# Fitting a minibinder to a phage tail terminator protein

Backbone atoms, small hydrophobic side chains and flat aromatic rings each ask something different of a binding partner. This site on the phage tail terminator protein of Ideonella dechloratans mixes all three, across strands, proline-rich loops and an alanine-rich helix. An 88-residue helical minibinder has to cover the nonpolar patches while leaving polar groups a partner or access to water.

Target sequence: MATMTAGQAMNFALPEAAILAQLTDKLMSADACVRAVLTAPELAAVAEERQAAPAVYLVYDGPQFQGGDAAPYRVTVVHRWIVTVAVASVARMRESASRHSEAAGIIPRVVEALYGWKPLPGWKALVPFTPPKPVYSPGFAYFPLGFQTSATGAVLAQQP

Starting binder: SVKISKKSIEKIIKLLEKIRDNPDDSQDLLDEFFEEAEKDDELSKQLRSFPAISALLFAAVISASNPEKFDYFEKKALKFLKKHKEDD

Folding the sequences together gives this model.
């Protein structure tokens, strides 16, 4: 009986580690197009130093449900991430199309890395969801993308 | 080295309080904040000097519907601001 528990299905850290590894491999190894791929803890840590650009941020966007419904004693948890392409929006963007092309070149590679890709055995392949709108700060532009997966687990605590 | 003024810190704290109180408006509040920041030479210069602030504010905004994640990024933003605060 290789049934995933509800606790395992709620553990977003496992698929998150796989997503981080996939993005790092596809975006920073061969033909690197970003200087960093950062999760929430790493993003907070980098705040102490100069922010790398271009970069990709991987931020968990919470589960859709809590499990534990009585019947059928199984829970399906949908996990979502906001995968953001961050580029410098300084004079280079104003002076040439190269900065515009830089963001436009990175976004398809993120989609190719994640869309339809299974992060772990027993987890659904990642599919997109509608992300937040782009954000333009002094110095940076942020282009968020949304990807989700799901897993189903048994509620073991309900058995006598 | 470059520091963050008390005035700019107060504006960022006010933004975070508005988002906490109105999480459904979080993106609009951040967009408005950055639009006003472009008109404020001091705040704009400080945000460009510390791109981590904008990144942490963005992370807080996309997490606004999740109180634990919002608190995490808010806490990190406030710690960063305190560390780089202009001396009195």
């Amino acid at each position: 009986m290789a049934t995933m528990t509800a606790g395992q299905a709620m553990n977003f850290a496992l698929p998150e580690a796989a997503i981080l590894a996939q993005l790092t491999d596809k975006l920073m190894s061969a033909d690197a197009c970003v200087r960093a791929v950062l999760t929430a803890p790493e993003l907070a840590a980098v705040a102490e130093e100069r922010q790398a650009a271009p970069a990709v941020y991987l931020v968990y966007d919470g589960p859709q449900f809590q499990g534990g419904d009585a019947a059928p004693y199984r829970v399906t948890v949908v996990h979502r991430w906001i995968v953001t392409v961050a580029v410098a929006s300084v004079a280079r963007m104003r002076e040439s199309a190269s900065r515009h092309s830089e963001a436009a070149g990175i976004i398809p590679r993120v989609v190719e890395a994640l869309y339809g890709w299974k992060p772990l055995p027993g987890w659904k392949a990642l599919v997109p969801f509608t992300p937040p709108k782009p954000v333009y700060s002094p110095g940076f532009a942020y282009f968020p993308l949304g990807f989700q997966t799901s897993a189903t687990g048994a509620v073991l605590a309900q058995q006598p | 080295s470059v520091k963050i003024s008390k005035k700019s810190i107060e504006k960022i704290i006010k933004l975070l309080e508005k988002i906490r109180d109105n999480p459904d408006d979080s993106q609009d509040l951040l967009d408005e904040f950055f639009e006003e920041a472009e008109k404020d030479d001091e705040l704009s210069k400080q945000l460009r000097s510390f791109p981590a602030i904008s990144a942490l504010l963005f992370a807080a905004v996309i997490s606004a519907s999740n109180p634990e994640k919002f608190d995490y990024f808010e806490k990190k933003a406030l710690k960063f601001l305190k560390k780089h605060k202009e001396d009195d």

All structures and outcomes here come from computational prediction of the interface, and none is measured. Each round makes substitutions in the incumbent, the best design so far, and is compared with it.

## The strands and their flanking loops

Round 1 pairs R48E with A55M, and predicted recognition of the target is far poorer. Binder position 48 stays against target P138 despite its reversed charge. The methionine keeps alanine's backbone hydrogen bond to target Y142 and adds side-chain contact with Y57, F140 and Y142. These extra contacts do not explain the loss, and the starting design stays.

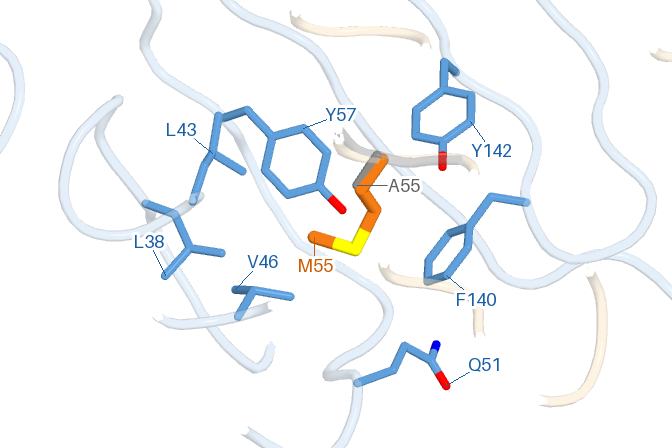
A55M near target Y57, F140 and Y142, with the old side chain gray, the new one orange and target residues blue. Here and below, any dashes link polar atoms that lie close in one sampled model; a bond that most other predictions lack is treated as absent in the text.

With S44N and F73I in round 2, the predicted verdict is impairment. Binder position 44 only grazes target P138 either way. F73 rests on target A40 and V59, whereas isoleucine finds no lasting partner, and binder Y72 loses target A44. A shorter, branched side chain may lack the reach.

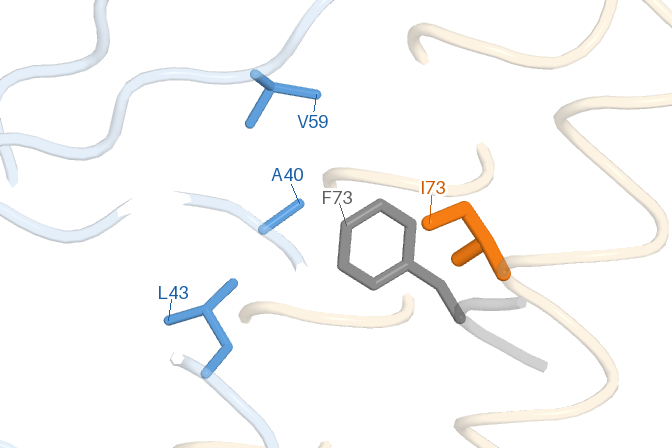
F73I beside target A40, L43 and V59.

Round 3's variant, F34I with K83R, is computed to be strongly affinity-lowering. In the incumbent, F34 lies along target V135, Y136, S137 and P138, and K83 forms a salt bridge with target E48. The variant cannot be placed reliably. Since arginine preserves the charge, the lost ring is the likelier cause.

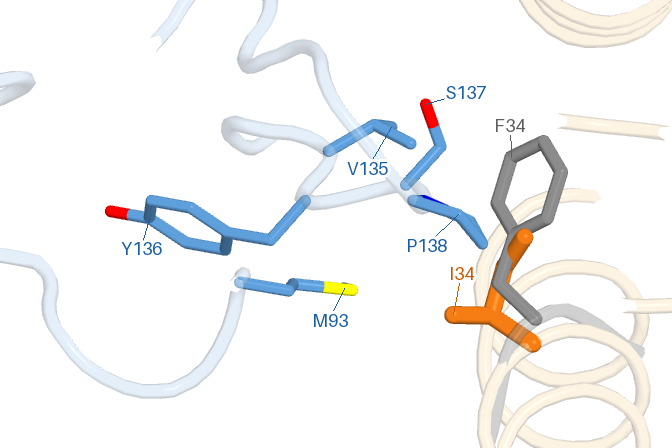
F34I beside target V135 through P138.

In round 4, F58Q with F73L gives poorer predicted recognition. F58 covers target T84, V135, Y142 and P144. Glutamine hydrogen-bonds to T84 and keeps V135 but leaves the two rings, while leucine just brushes target A40. The binder shifts, trading backbone hydrogen bonds. One polar link seems a poor exchange for broad nonpolar cover.

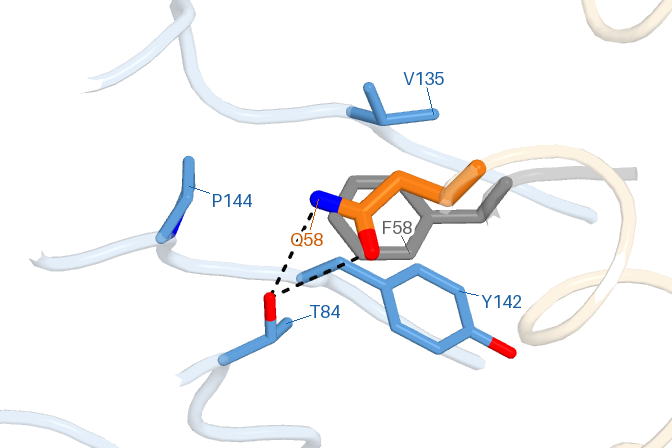
F58Q among target T84, V135, Y142 and P144.

Introducing A52M and I62Y in round 5 brings a large predicted impairment. Binder A52 meets target A47, and I62 sits against target V59 and I82. Both replacements are bulkier, and no dependable complex emerges, so crowding at either spot is plausible.

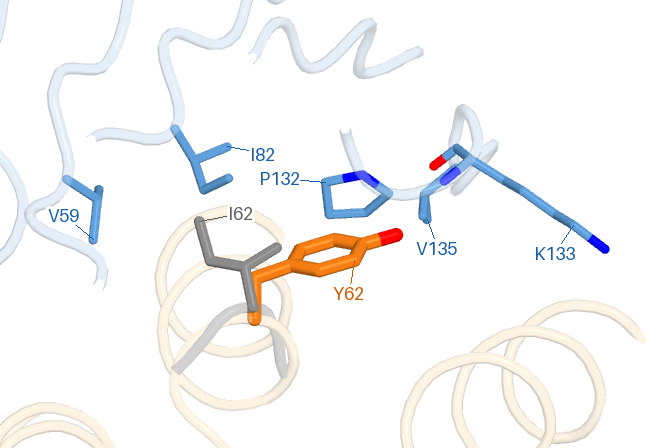
I62Y laid onto the earlier design's pose, near target V59, I82 and P132.

Round 6's variant, Q27Y with N66T, is predicted to be roughly affinity-preserving. Tyrosine keeps glutamine's contact with target P132 but drops its hydrogen bond to the K133 backbone. Threonine gives up a faint contact with target G62. A new bond from binder K69 to the target's Y60 backbone may compensate. The incumbent stays.

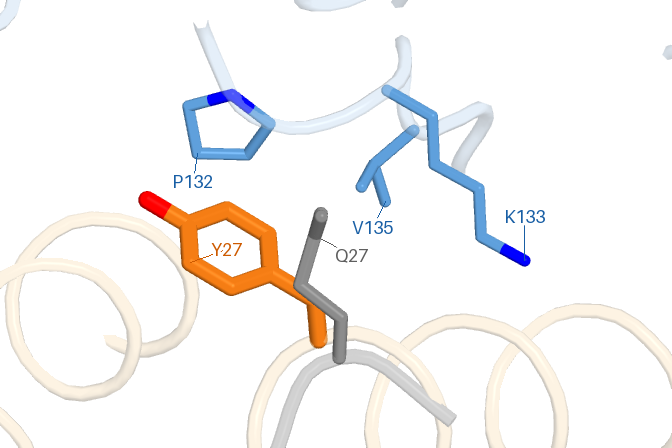
Q27Y beside target P132, K133 and V135.

## The target helix and the P138 loop

Round 7 combines A52V and L56M, and modelled recognition is poorer. Both original residues contact target A47; their replacements only skim target L43 and A44, respectively. Binder F80 also loses A47. Contacts appear elsewhere, but the fit along the target helix seems disturbed.

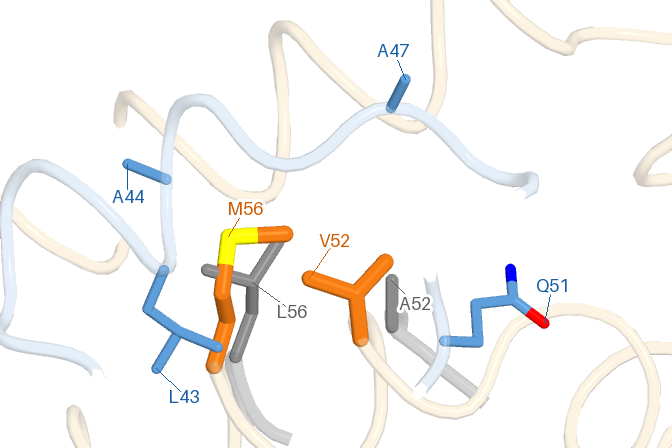
A52V and L56M facing target L43, A44, A47 and Q51.

For F34H with A52L in round 8, the computed verdict is severe impairment. With no credible arrangement of the complex, the new contacts are unknown. Histidine offers a smaller, more polar ring to target V135 through P138, and leucine may need more room than there is beside target A47.

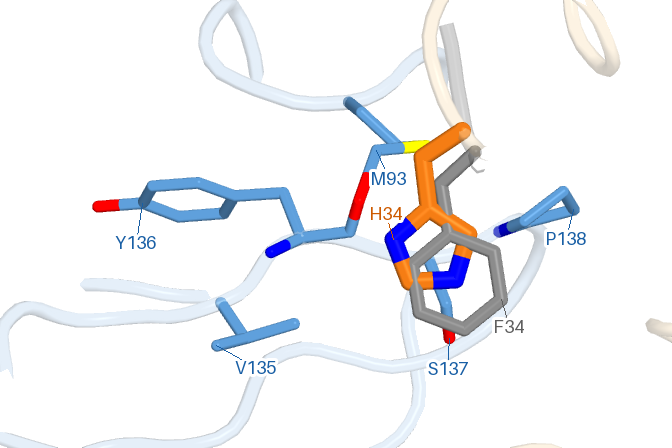
F34H alongside target V135 through P138.

Round 9's L30F and R48H variant is modelled as sharply affinity-lowering. The original side chains meet target V135 and P138, respectively, and the variant's placement is uncertain. Rigid rings may fit this stretch less easily than the flexible chains they replace.

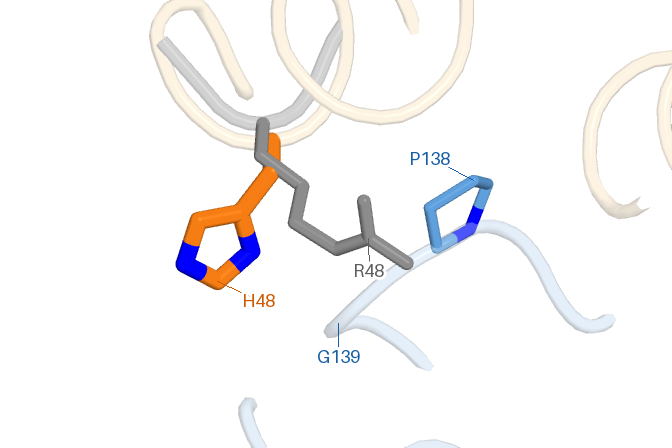
R48H near target P138 and G139.

With A52F and F73Q in round 10, predicted recognition is much poorer, and the position of the binder is again unresolved. Phenylalanine adds bulk beside target A47, while glutamine brings a polar amide to nonpolar target A40 and V59. Either could be costly.

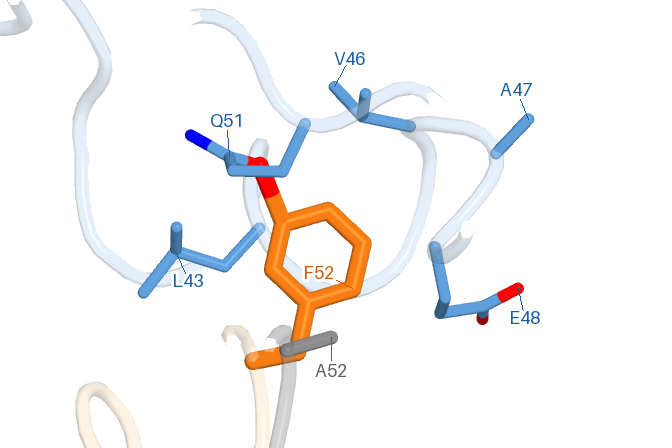
A52F near target L43, V46, A47, E48 and Q51.

Round 11 introduces F34G and K83L, and the expected result is a large impairment. No trustworthy complex forms in the model. Glycine removes the side chain covering target V135 through P138 and may destabilize its own helix, and leucine cannot form a salt bridge with target E48.

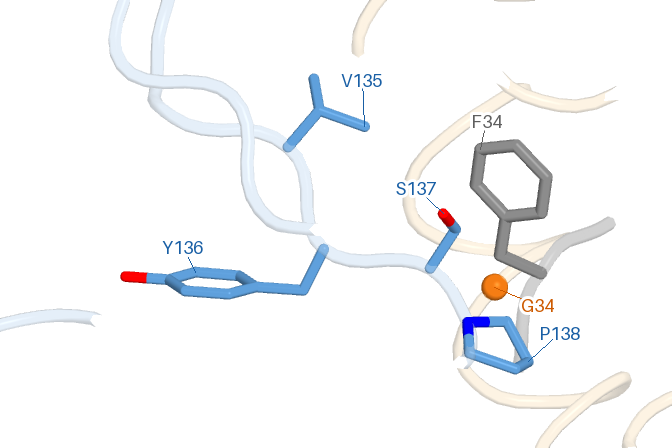
F34G opposite target V135 through P138.

Round 12's variant, F50Y with K76A, is predicted to be affinity-enhancing. Tyrosine lightly touches target E48, where phenylalanine had no consistent partner. Alanine keeps lysine's contact with target A44, suggesting that the long, charged chain is dispensable. Binder A52, L56 and F80 leave target A47, while A52 gains target V46 and S54 gains target Y142. The benefit may lie in this resettling, and both substitutions carry forward.

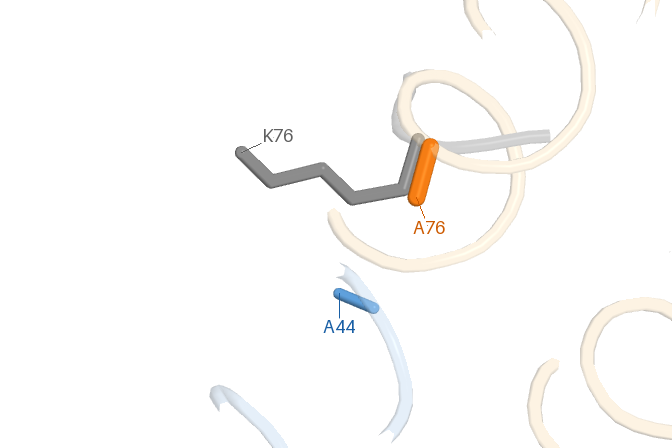
K76A facing target A44.

In round 13, F34K with K83N makes modelled recognition far poorer, with no reliable placement. Binder K83 has no persistent target contact in the new incumbent, so suspicion falls on position 34, where a charged chain replaces the ring against target V135 through P138.

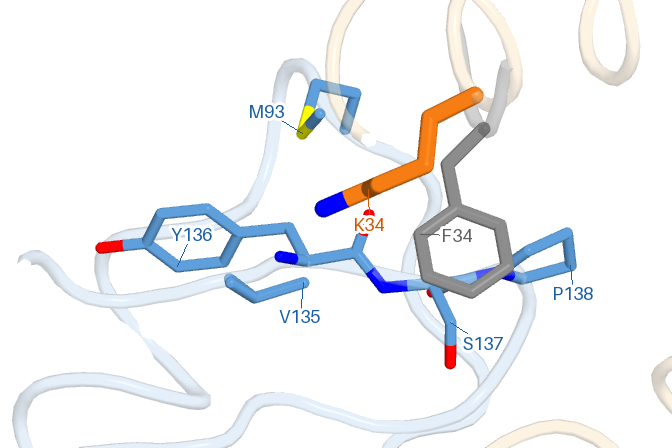
F34K laid onto the earlier design's pose, beside target V135 through P138.

## Backbone edges and neighboring side chains

When round 14 adds Q27H and F73Y, the predicted verdict is impairment. Histidine preserves glutamine's contacts, including the bond to the target's K133 backbone, and adds V135. Tyrosine hydrogen-bonds to the target's A40 backbone but leaves V59, while binder Y72 loses target A40 and binder A52 loses target V46. These exchanges reveal no clear cause.

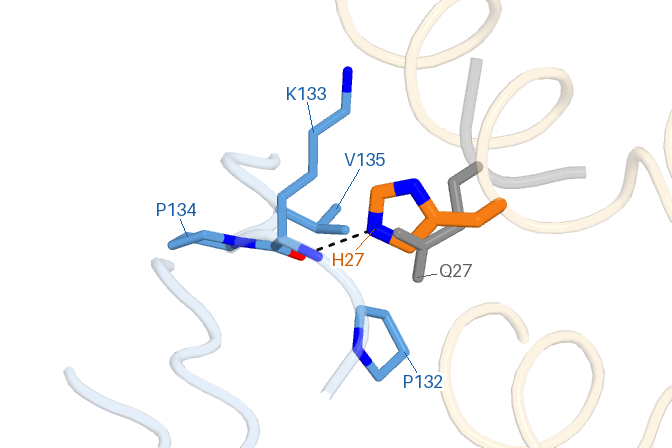
Q27H beside target P132 through V135.

Round 15's variant, Q27E with F34M, is computed to be strongly affinity-lowering. Glutamate retains the hydrogen bond to the target's K133 backbone, though with less contact. Methionine reaches target Y136 and S137 but misses V135 and P138. Binder S54 gains hydrogen bonds to target S137 and Y142, yet these apparently cannot replace the ring's span.

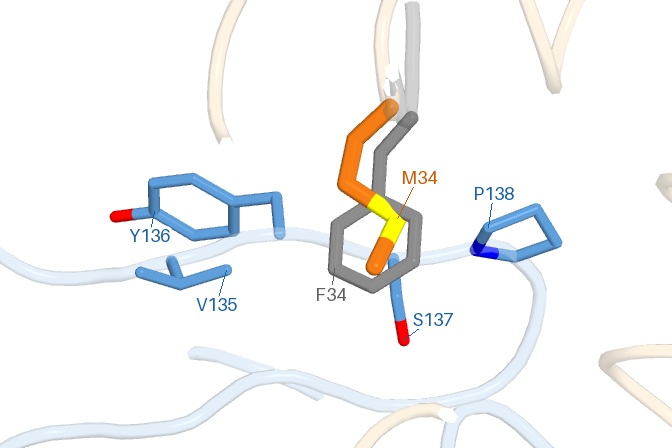
F34M along target V135 through P138.

With S63N and F73M in round 16, predicted recognition is better. Serine only grazes target V59, whereas the longer asparagine hydrogen-bonds to the target's Y60 backbone, as suits an exposed strand edge. Methionine keeps target A40 and releases V59, which binder A59 now contacts. Binder A55 and L56 settle against the target helix, although A55 loses its bond to target Y142. The pair shares the credit and joins the incumbent.

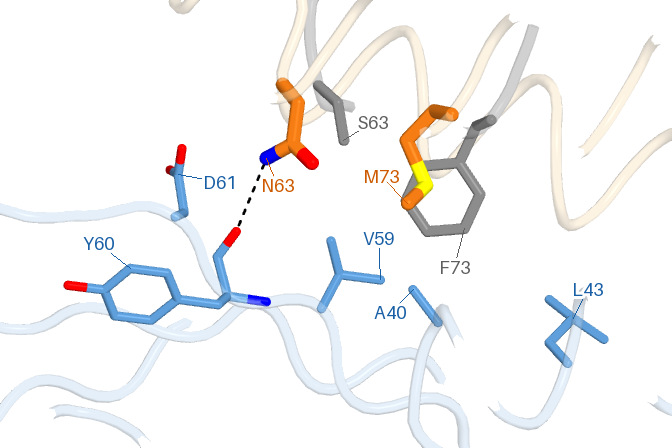
F73M and S63N near target A40, L43, V59, Y60 and D61.

Round 17 brings S44A and K69R, and the computed verdict is improvement. Alanine keeps serine's contact with target P138, and its methyl group plausibly suits both that proline and the binder's own helix. Arginine stays against target Y60 but loses lysine's hydrogen bond to the target's G62 backbone, which binder N66 now supplies. Binder K83 also gains a bond to the target's A45 backbone. Both substitutions are kept, their separate effects unknown.

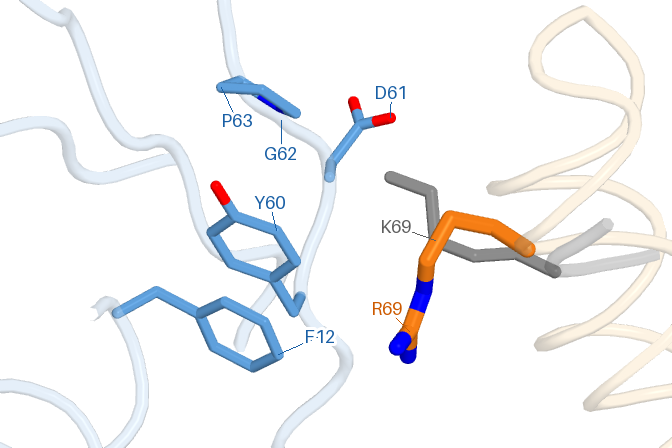
K69R near target F12, Y60, D61, G62 and P63.

## What this target wants

The best design carries S44A, F50Y, S63N, K69R, F73M and K76A. It has a confidently modelled interface and is predicted to bind far better than the start.

Final binder: SVKISKKSIEKIIKLLEKIRDNPDDSQDLLDEFFEEAEKDDELAKQLRSYPAISALLFAAVINASNPERFDYMEKAALKFLKKHKEDD

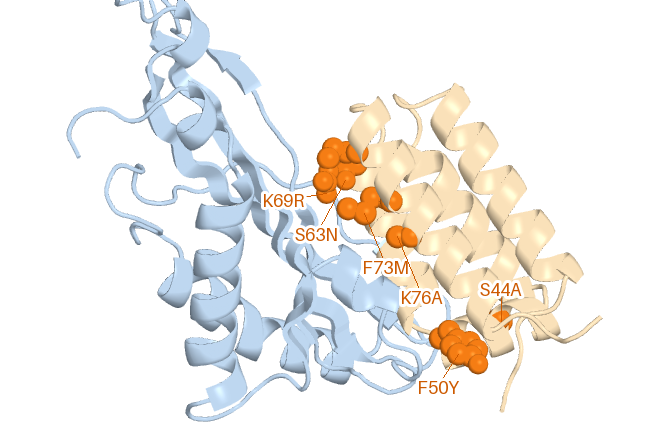
The final complex, with the target pale blue, the binder pale orange and the changed side chains as orange spheres.

The predictions favor phenylalanine at binder position 34, spanning target V135 through P138, and at 58, covering target T84, V135, Y142 and P144. Nonpolar support comes from binder L30 on target V135, binder A44 and L47 on target P138, and binder I62 on target V59 and I82.

Facing the target helix, they favor alanine at binder positions 52, 55 and 76, with leucine at 56 and flexible methionine at 73. Around the rim, binder amides Q27, N63 and N66 bond to the target backbone, and binder R69 lies against target Y60.

Because substitutions come in pairs, these preferences remain inferences. The clearest things to avoid are replacing binder F34 or enlarging binder A52, since every variant doing either is predicted to bind worse. Added bulk at binder positions 30, 55 or 62, and a polar side chain at 58, also call for caution.